Side-chain replacements in a nanobody designed against a dTTP/UTP pyrophosphatase

The target is a dTTP/UTP pyrophosphatase from Bacillota, with the sequence: MTDNIKTNSKTADVILASASPRRRELLEQIGVKFRICVSDADESCDIKKPDELVRFLSEKKAESVFTENPESIVIAADTVVYLEGEGIMGKPKDDADAYRMISKLSGKVNEVYTGVTVADKDGKETFAVKTEVHFKKLSEEEIREYVSSGECSDKAGAYAIQGRACVFIEKIVGDYFNVVGLPLSPLYDILKKKGVPFWASTI

The starting nanobody, numbered sequentially rather than by an antibody convention, is: QVQLQESGGGLVQAGGSLRLSCAASGNTFDDYLTGWYRQAPGKEREFVAAILSDGYQFYADSVKGRFTISRDNAKNTVYLQMNSLKPEDTAVYYCASDLFDYWGQGTQVTVSS

This is the structural model for those sequences.
Amino acid sequence: MTDNIKTNSKTADVILASASPRRRELLEQIGVKFRICVSDADESCDIKKPDELVRFLSEKKAESVFTENPESIVIAADTVVYLEGEGIMGKPKDDADAYRMISKLSGKVNEVYTGVTVADKDGKETFAVKTEVHFKKLSEEEIREYVSSGECSDKAGAYAIQGRACVFIEKIVGDYFNVVGLPLSPLYDILKKKGVPFWASTI
Amino acid sequence: QVQLQESGGGLVQAGGSLRLSCAASGNTFDDYLTGWYRQAPGKEREFVAAILSDGYQFYADSVKGRFTISRDNAKNTVYLQMNSLKPEDTAVYYCASDLFDYWGQGTQVTVSS
């Protein structure tokens, strides 16, 4: 039975509403054809619970892009790092802030939350995924070297597990792709229901 | 538990110098990042400079070469030497310590042209 190739892809217009190179690479990894269209929606809000925040922001991004692309399937995501006692840790404002963030994460367990919204003509579907990330205790020199690498500046919590920070992480409990920025397993289930092809890997 | 007192602010003409001091008191203040932020009217608070307990220094690009941060551990004091001051350096300067968990009340720096 070799005729399982999906043929509905000619009508699927999939948009990734994210400028993140990491999310683009992840979606490419599972063989989805898509284009990028980035939201400029205002992301300010007072939500303090990380799962609620990433759901809300992913919805806002998806709705903004979907409004301009009502015939498309829009994927949006938002990722935060949460640390007990510190709260939600966004992107560092500068290298000193990156040093502060990594120093606070050192030797502790942080939680990475990614919210994902898929919007199309039938409505929207939103979920959030939590993953624990266990940091080794780091020396000040290790933190300074990492911050000076330039890797921190566009990352929640000032680190990227896919990059050089991988050597600081003892283990994770949960979904690795969630920590990178796009939890592929539950996203796949939604896209599959919508008929998005995955296995047509040529071109 | 850490209290910060800034001093050394004031009015200075462009091209002049000021030295700000941040004295810390309390018994939990030790090996962390201490530094300076500033806020001009109508603008967001912005990073200026910071120093670690071992003397490693961070600077904003806008102040590199003009400002020098230093630390006197015996006095529990961090200094900001501001040279070649410009009108755009006018702001309230805040000291922050212990990975920026504690903030002072600020000291005004005004640079006239």

All structures and binding outcomes here are computed predictions, and none has been tested by experiment.

Round 1 combines S53P in CDR2 with F100T in CDR3. Predicted binding versus the starting design, which is the first incumbent: much weaker. Binder Ser53 grazes target Glu140, and binder Phe100 rests against target Ala96 and Arg100, but the variant has no reliable placement. Proline constrains the backbone and threonine removes an aromatic surface; their effects cannot be separated here.

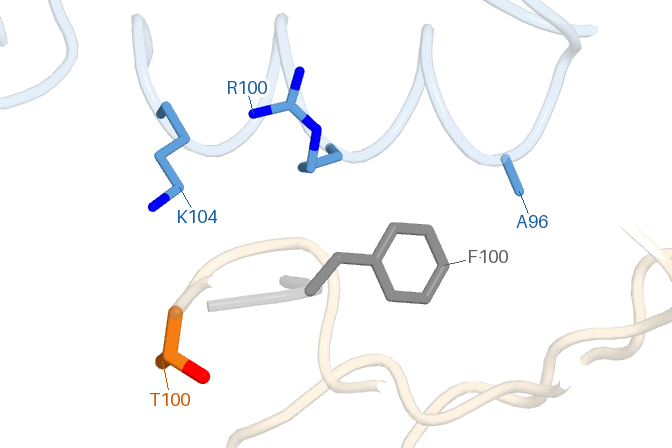
F100T laid onto the earlier design's pose near target Ala96, Arg100 and Lys104, with the old side chain gray, the new one orange and target residues blue. Dashes in these pictures mark polar contacts in a single prediction; the description keeps to bonds found in a majority of the models.

Round 2 makes F58I in CDR2 and L99E in CDR3. The variant is predicted to engage the target far less strongly than the incumbent, and no dependable complex emerges. Binder Phe58 ordinarily covers target Asp95, Ala96 and Tyr99, while binder Leu99 lies against target Arg100, Ser103 and Lys104. Losing the broad ring or burying a carboxylate could each be costly, even with basic residues nearby.

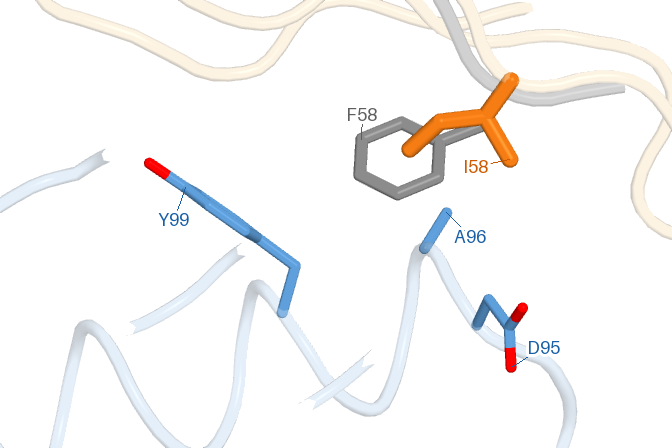
F58I laid onto the earlier design's pose, with target Asp95, Ala96 and Tyr99.

Round 3 introduces L52I in CDR2, and D98N and F100W in CDR3. The variant's modelled binding outperforms the incumbent's. Binder Ile52 keeps the leucine's contact with target Tyr99, and binder Asn98 brushes target Lys104 where aspartate had no stable partner. Binder Trp100 retains target Arg100, although both it and binder Leu33 give up target Ala96. These contacts do not readily explain the gain, and all three replacements are carried forward together.

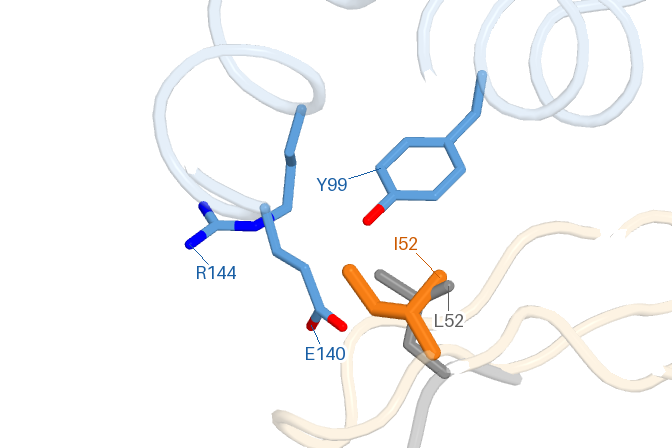
L52I with target Tyr99, Glu140 and Arg144.

Round 4 tests N98I in CDR3. Predicted binding versus the incumbent: much weaker. Binder residue 98 trades its light touch on target Lys104 for packing against target Arg100. Meanwhile binder Trp100 loses that arginine, and binder Asp101 loses both its salt bridge to target Lys104 and its proximity to the like-charged target Glu86. The hydrophobic side chain seems to rearrange the loop, gaining one contact at the expense of more useful ones.

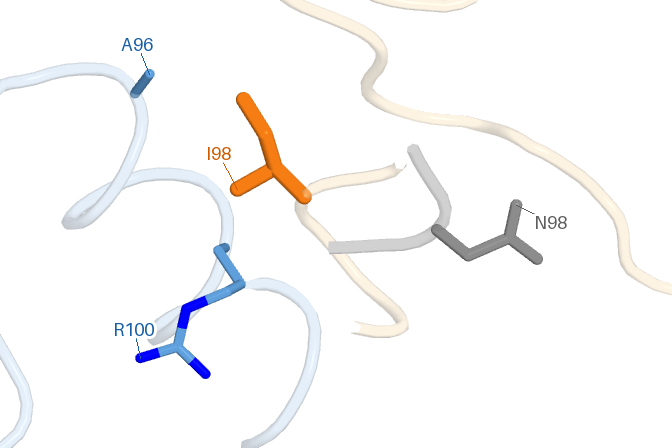
N98I with target Ala96 and Arg100, the old binder laid onto the new pose.

Round 5 makes Y32F and L33F in CDR1 and the reversion I52L in CDR2. The variant is expected to engage the target far less strongly than the incumbent. Binder residue 32 loses its hydroxyl and its faint contact with target Glu140. Residue 33 shifts from target Tyr99 and Arg100 to Ala96 and Tyr99, while binder Leu52 keeps target Tyr99 and adds Arg144. The ring at 33 may fit poorly, but no single replacement can be blamed.

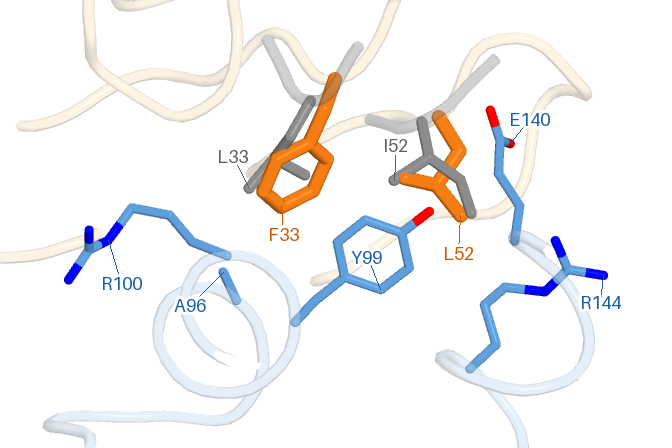
L33F and I52L with target Ala96, Tyr99, Arg100, Glu140 and Arg144.

Round 6 pairs L33M in CDR1 with W100T in CDR3. The variant's predicted binding surpasses the incumbent's, and both replacements are kept. Binder Met33 only skims target Ala96, Tyr99 and Arg100, where leucine packed against the latter two. Binder Thr100 preserves the contact with target Arg100 using a much smaller side chain. Relief of crowding is possible, although the contacts do not establish it. Since threonine is accepted here, proline becomes the likelier cause of the loss in round 1.

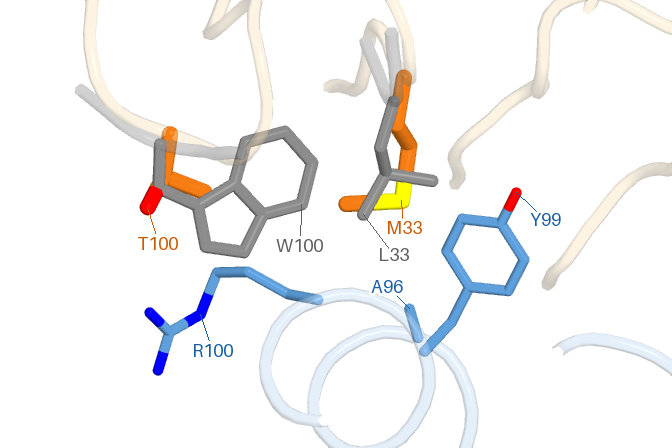
L33M and W100T with target Ala96, Tyr99 and Arg100.

Round 7 tests Y56R in CDR2. Computed binding versus the incumbent: much weaker. Binder Tyr56 lies against target Arg144, a pairing in which an aromatic ring can accommodate a positively charged group. With arginine in its place, the nanobody finds no convincing position. Removing the ring and setting two positive charges together probably both contribute, despite the target glutamates nearby.

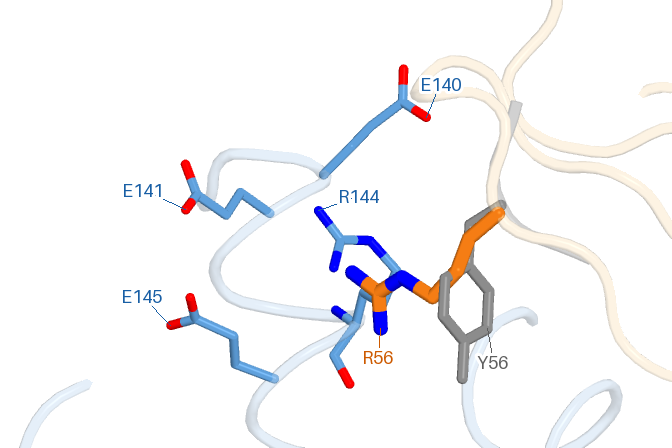
Y56R laid onto the earlier design's pose, with target Glu140, Glu141, Arg144 and Glu145.

Round 8 makes I52M in CDR2. The variant is predicted to engage the target less strongly than the incumbent. Methionine keeps the isoleucine's contact with target Tyr99 and also reaches target Arg144, so lost contacts do not explain the decline. A compact, branched side chain may hold its shape against the tyrosine better than a long, flexible one.

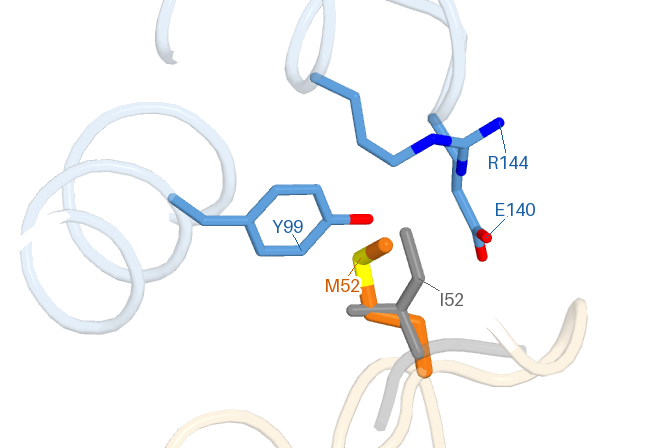
I52M with target Tyr99, Glu140 and Arg144.

Round 9 combines S53H in CDR2 with L99G and T100M in CDR3. The variant's modelled binding parallels that of the incumbent, which is retained. Binder residue 53 exchanges a hydrogen bond to target Glu140 for packing against it, and binder Met100 stays on target Arg100. Glycine at 99 surrenders target Ser103 and Lys104 and scarcely reaches Arg100. Binder Tyr32, however, now meets target Tyr99, Arg100 and Ser103, and may compensate by covering part of the surface that leucine vacates.

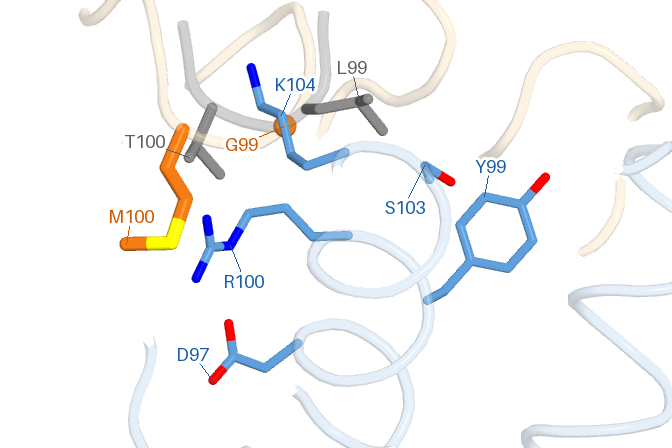
L99G and T100M with target Tyr99, Arg100, Ser103 and Lys104.

Round 10 introduces L99Y and D101M, both in CDR3. Predicted binding versus the incumbent: much weaker, with no trustworthy arrangement of the two proteins. Methionine cannot reproduce the salt bridge from binder Asp101 to target Lys104. Tyrosine may also be too bulky for the place that binder Leu99 occupies against target Arg100, Ser103 and Lys104.

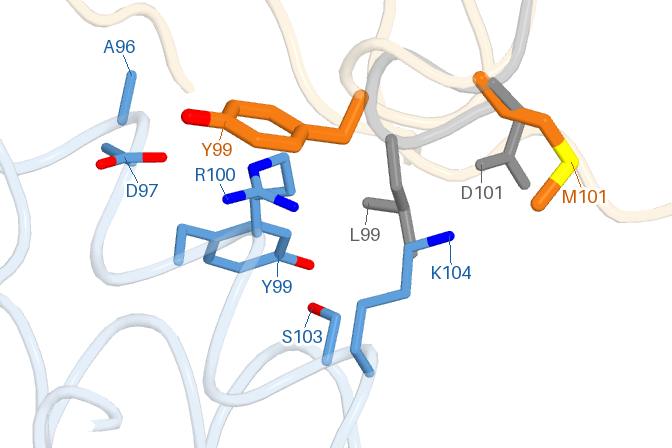
L99Y and D101M laid onto the earlier design's pose, with target Arg100, Ser103 and Lys104.

Round 11 tests Y56S in CDR2. The variant is computed to engage the target less strongly than the incumbent. Serine hardly reaches target Arg144, against which the tyrosine packs, so a hydroxyl without the ring appears insufficient. The decline is milder than with arginine, consistent with serine removing a contact without adding repulsion.

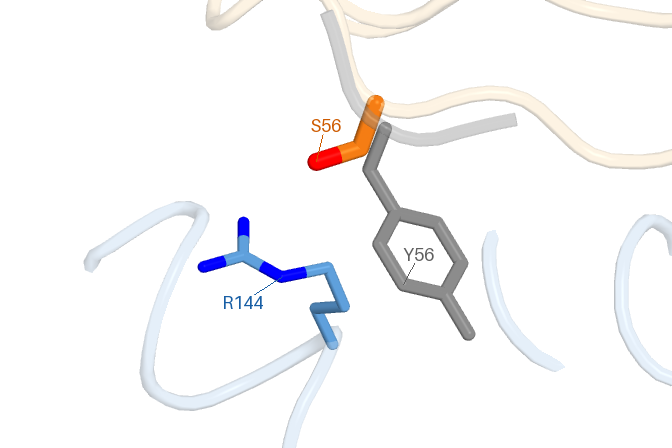
Y56S with target Arg144.

Round 12 makes I52A in CDR2. The variant's predicted binding falls short of the incumbent's. Alanine still meets target Tyr99, and binder Met33 now packs against that ring too, but a methyl group presumably buries less of it than isoleucine does. Together with round 8, this suggests that both size and shape matter at binder position 52.

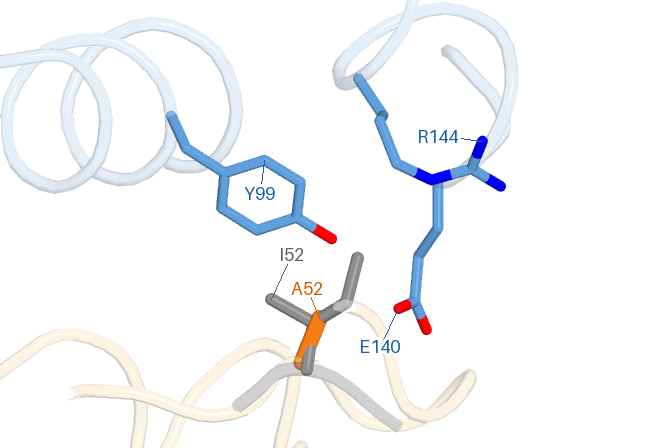
I52A with target Tyr99, Glu140 and Arg144.

Round 13 combines Y56F in CDR2 with L99Q and D101R in CDR3. Modelled binding versus the incumbent: much weaker, and the variant cannot be placed with confidence. The ring facing target Arg144 loses its hydroxyl, and the leucine lying on target Arg100, Ser103 and Lys104 becomes polar. Binder residue 101 changes from a salt-bridge partner of target Lys104 into a like charge. That reversal is a plausible cause, though it is not tested alone.

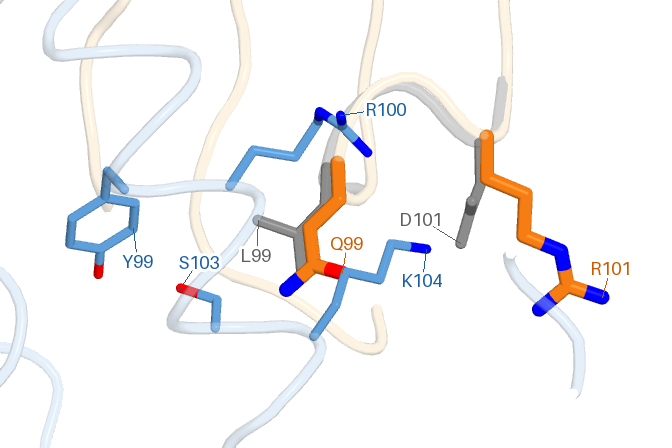
L99Q and D101R laid onto the earlier design's pose, with target Tyr99, Arg100, Ser103 and Lys104.

Round 14 introduces D30S and M33Q in CDR1 and L99N in CDR3. The variant is predicted to engage the target far less strongly than the incumbent. Binder residue 30 has no lasting contact in either form. Binder Gln33 replaces methionine's light contacts with packing on target Ala96 and a hydrogen bond to its backbone, while binder Asn99 keeps target Arg100 and Lys104 but loses Ser103. The cost of partly burying two amides may outweigh the new bond.

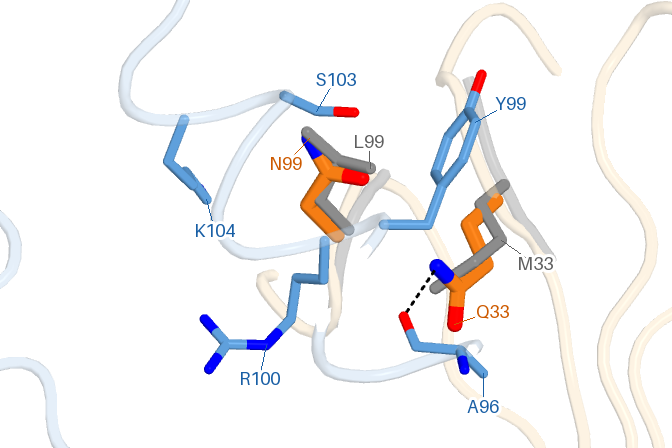
L99N and M33Q with target Ala96, Tyr99, Arg100, Ser103 and Lys104.

Round 15 makes I52K and Y56P in CDR2 and L99F in CDR3. The variant's expected binding falls far below the incumbent's, and no credible complex is obtained. Lysine brings a charge to the hydrophobic contact with target Tyr99, proline removes the ring facing target Arg144, and phenylalanine adds bulk against target Arg100, Ser103 and Lys104. Any of these could be disruptive.

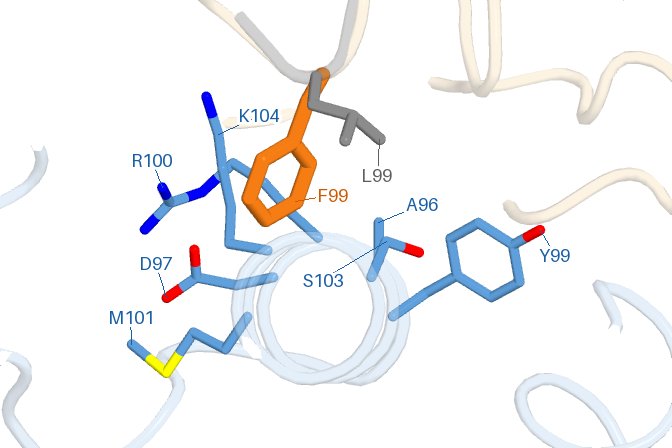
L99F laid onto the earlier design's pose, with target Arg100, Ser103 and Lys104.

Round 16 combines I52N and Y56E in CDR2 with T100D in CDR3. Predicted binding versus the incumbent: much weaker, with the nanobody's position left uncertain. The replacements put an amide where isoleucine meets target Tyr99, and acids where tyrosine and threonine meet target Arg144 and Arg100. Opposite charges might be expected to help, but in this combination they apparently cannot substitute for the original packing.

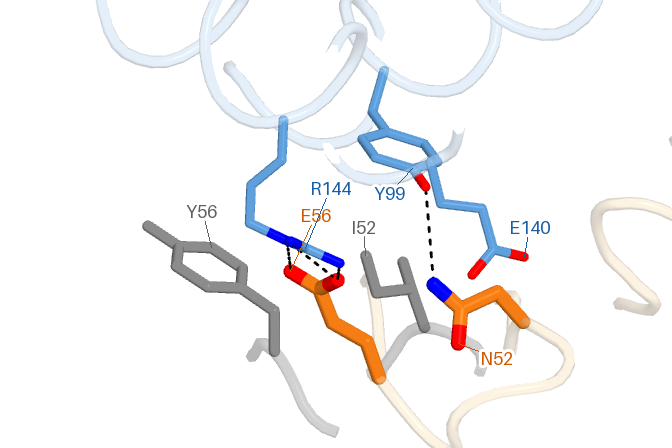
I52N and Y56E with target Tyr99, Glu140 and Arg144.

Round 17 tests Y32S in CDR1. The variant is predicted to engage the target more strongly than the incumbent, and the replacement is kept. Binder Tyr32 only grazes target Glu140, and serine makes similarly light contact with both Glu140 and Tyr99 of the target. So small a difference does not explain the gain, although removing a large, little-used ring may let neighbouring side chains settle.

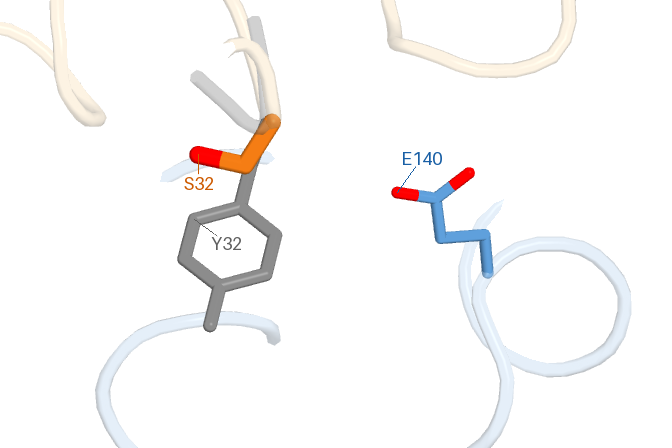
Y32S with target Glu140.

The best design overall is that of round 17, which differs from the start by Y32S, L33M, L52I, D98N and F100T. It has a confidently modelled interface and is predicted to bind much more strongly than the starting nanobody. Its sequence is: QVQLQESGGGLVQAGGSLRLSCAASGNTFDDSMTGWYRQAPGKEREFVAAIISDGYQFYADSVKGRFTISRDNAKNTVYLQMNSLKPEDTAVYYCASNLTDYWGQGTQVTVSS

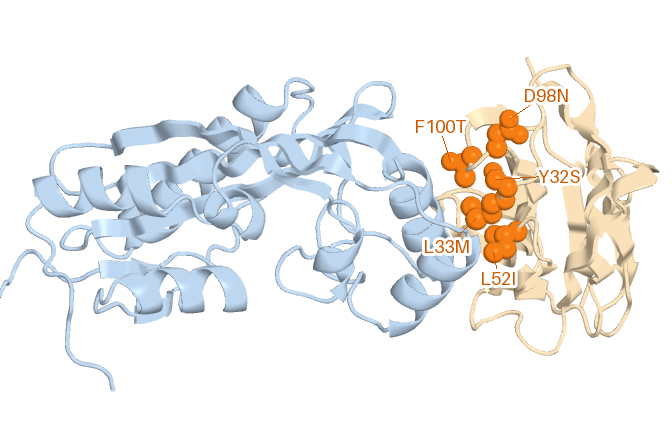
The whole final complex, with the target pale blue, the binder pale orange and the side chains that differ from the start shown as orange spheres.

On this largely helical site, the predictions favor hydrophobic packing in the centre, flanked by salt bridges. Binder Phe47, in the framework, and Phe58 cover the target's Asp94 to Ala96, with Phe58 also reaching Tyr99, although neither is varied alone. Binder position 52 does best with a medium-sized, branched isoleucine against target Tyr99 and Arg144, and position 56 with tyrosine against Arg144. Binder Met33, Leu99 and Thr100 gather around target Arg100, with the leucine extending to Ser103 and Lys104. Position 100 needs no aromatic ring, and position 32 does well with a small serine.

At the edges, the favored design keeps a hydrogen bond from binder Ser53 to target Glu140, and salt bridges from binder Asp54 to target Arg144 and binder Asp101 to target Lys104, even though these acids lie near target Glu140 and Glu86, respectively. The predictions argue most directly against isoleucine at binder position 98, methionine or alanine at 52, and arginine or serine at 56. Less certainly, because these changes come only in combinations, they discourage proline in CDR2, loss of the acid at 101, and aromatic or polar side chains at 33 and 99.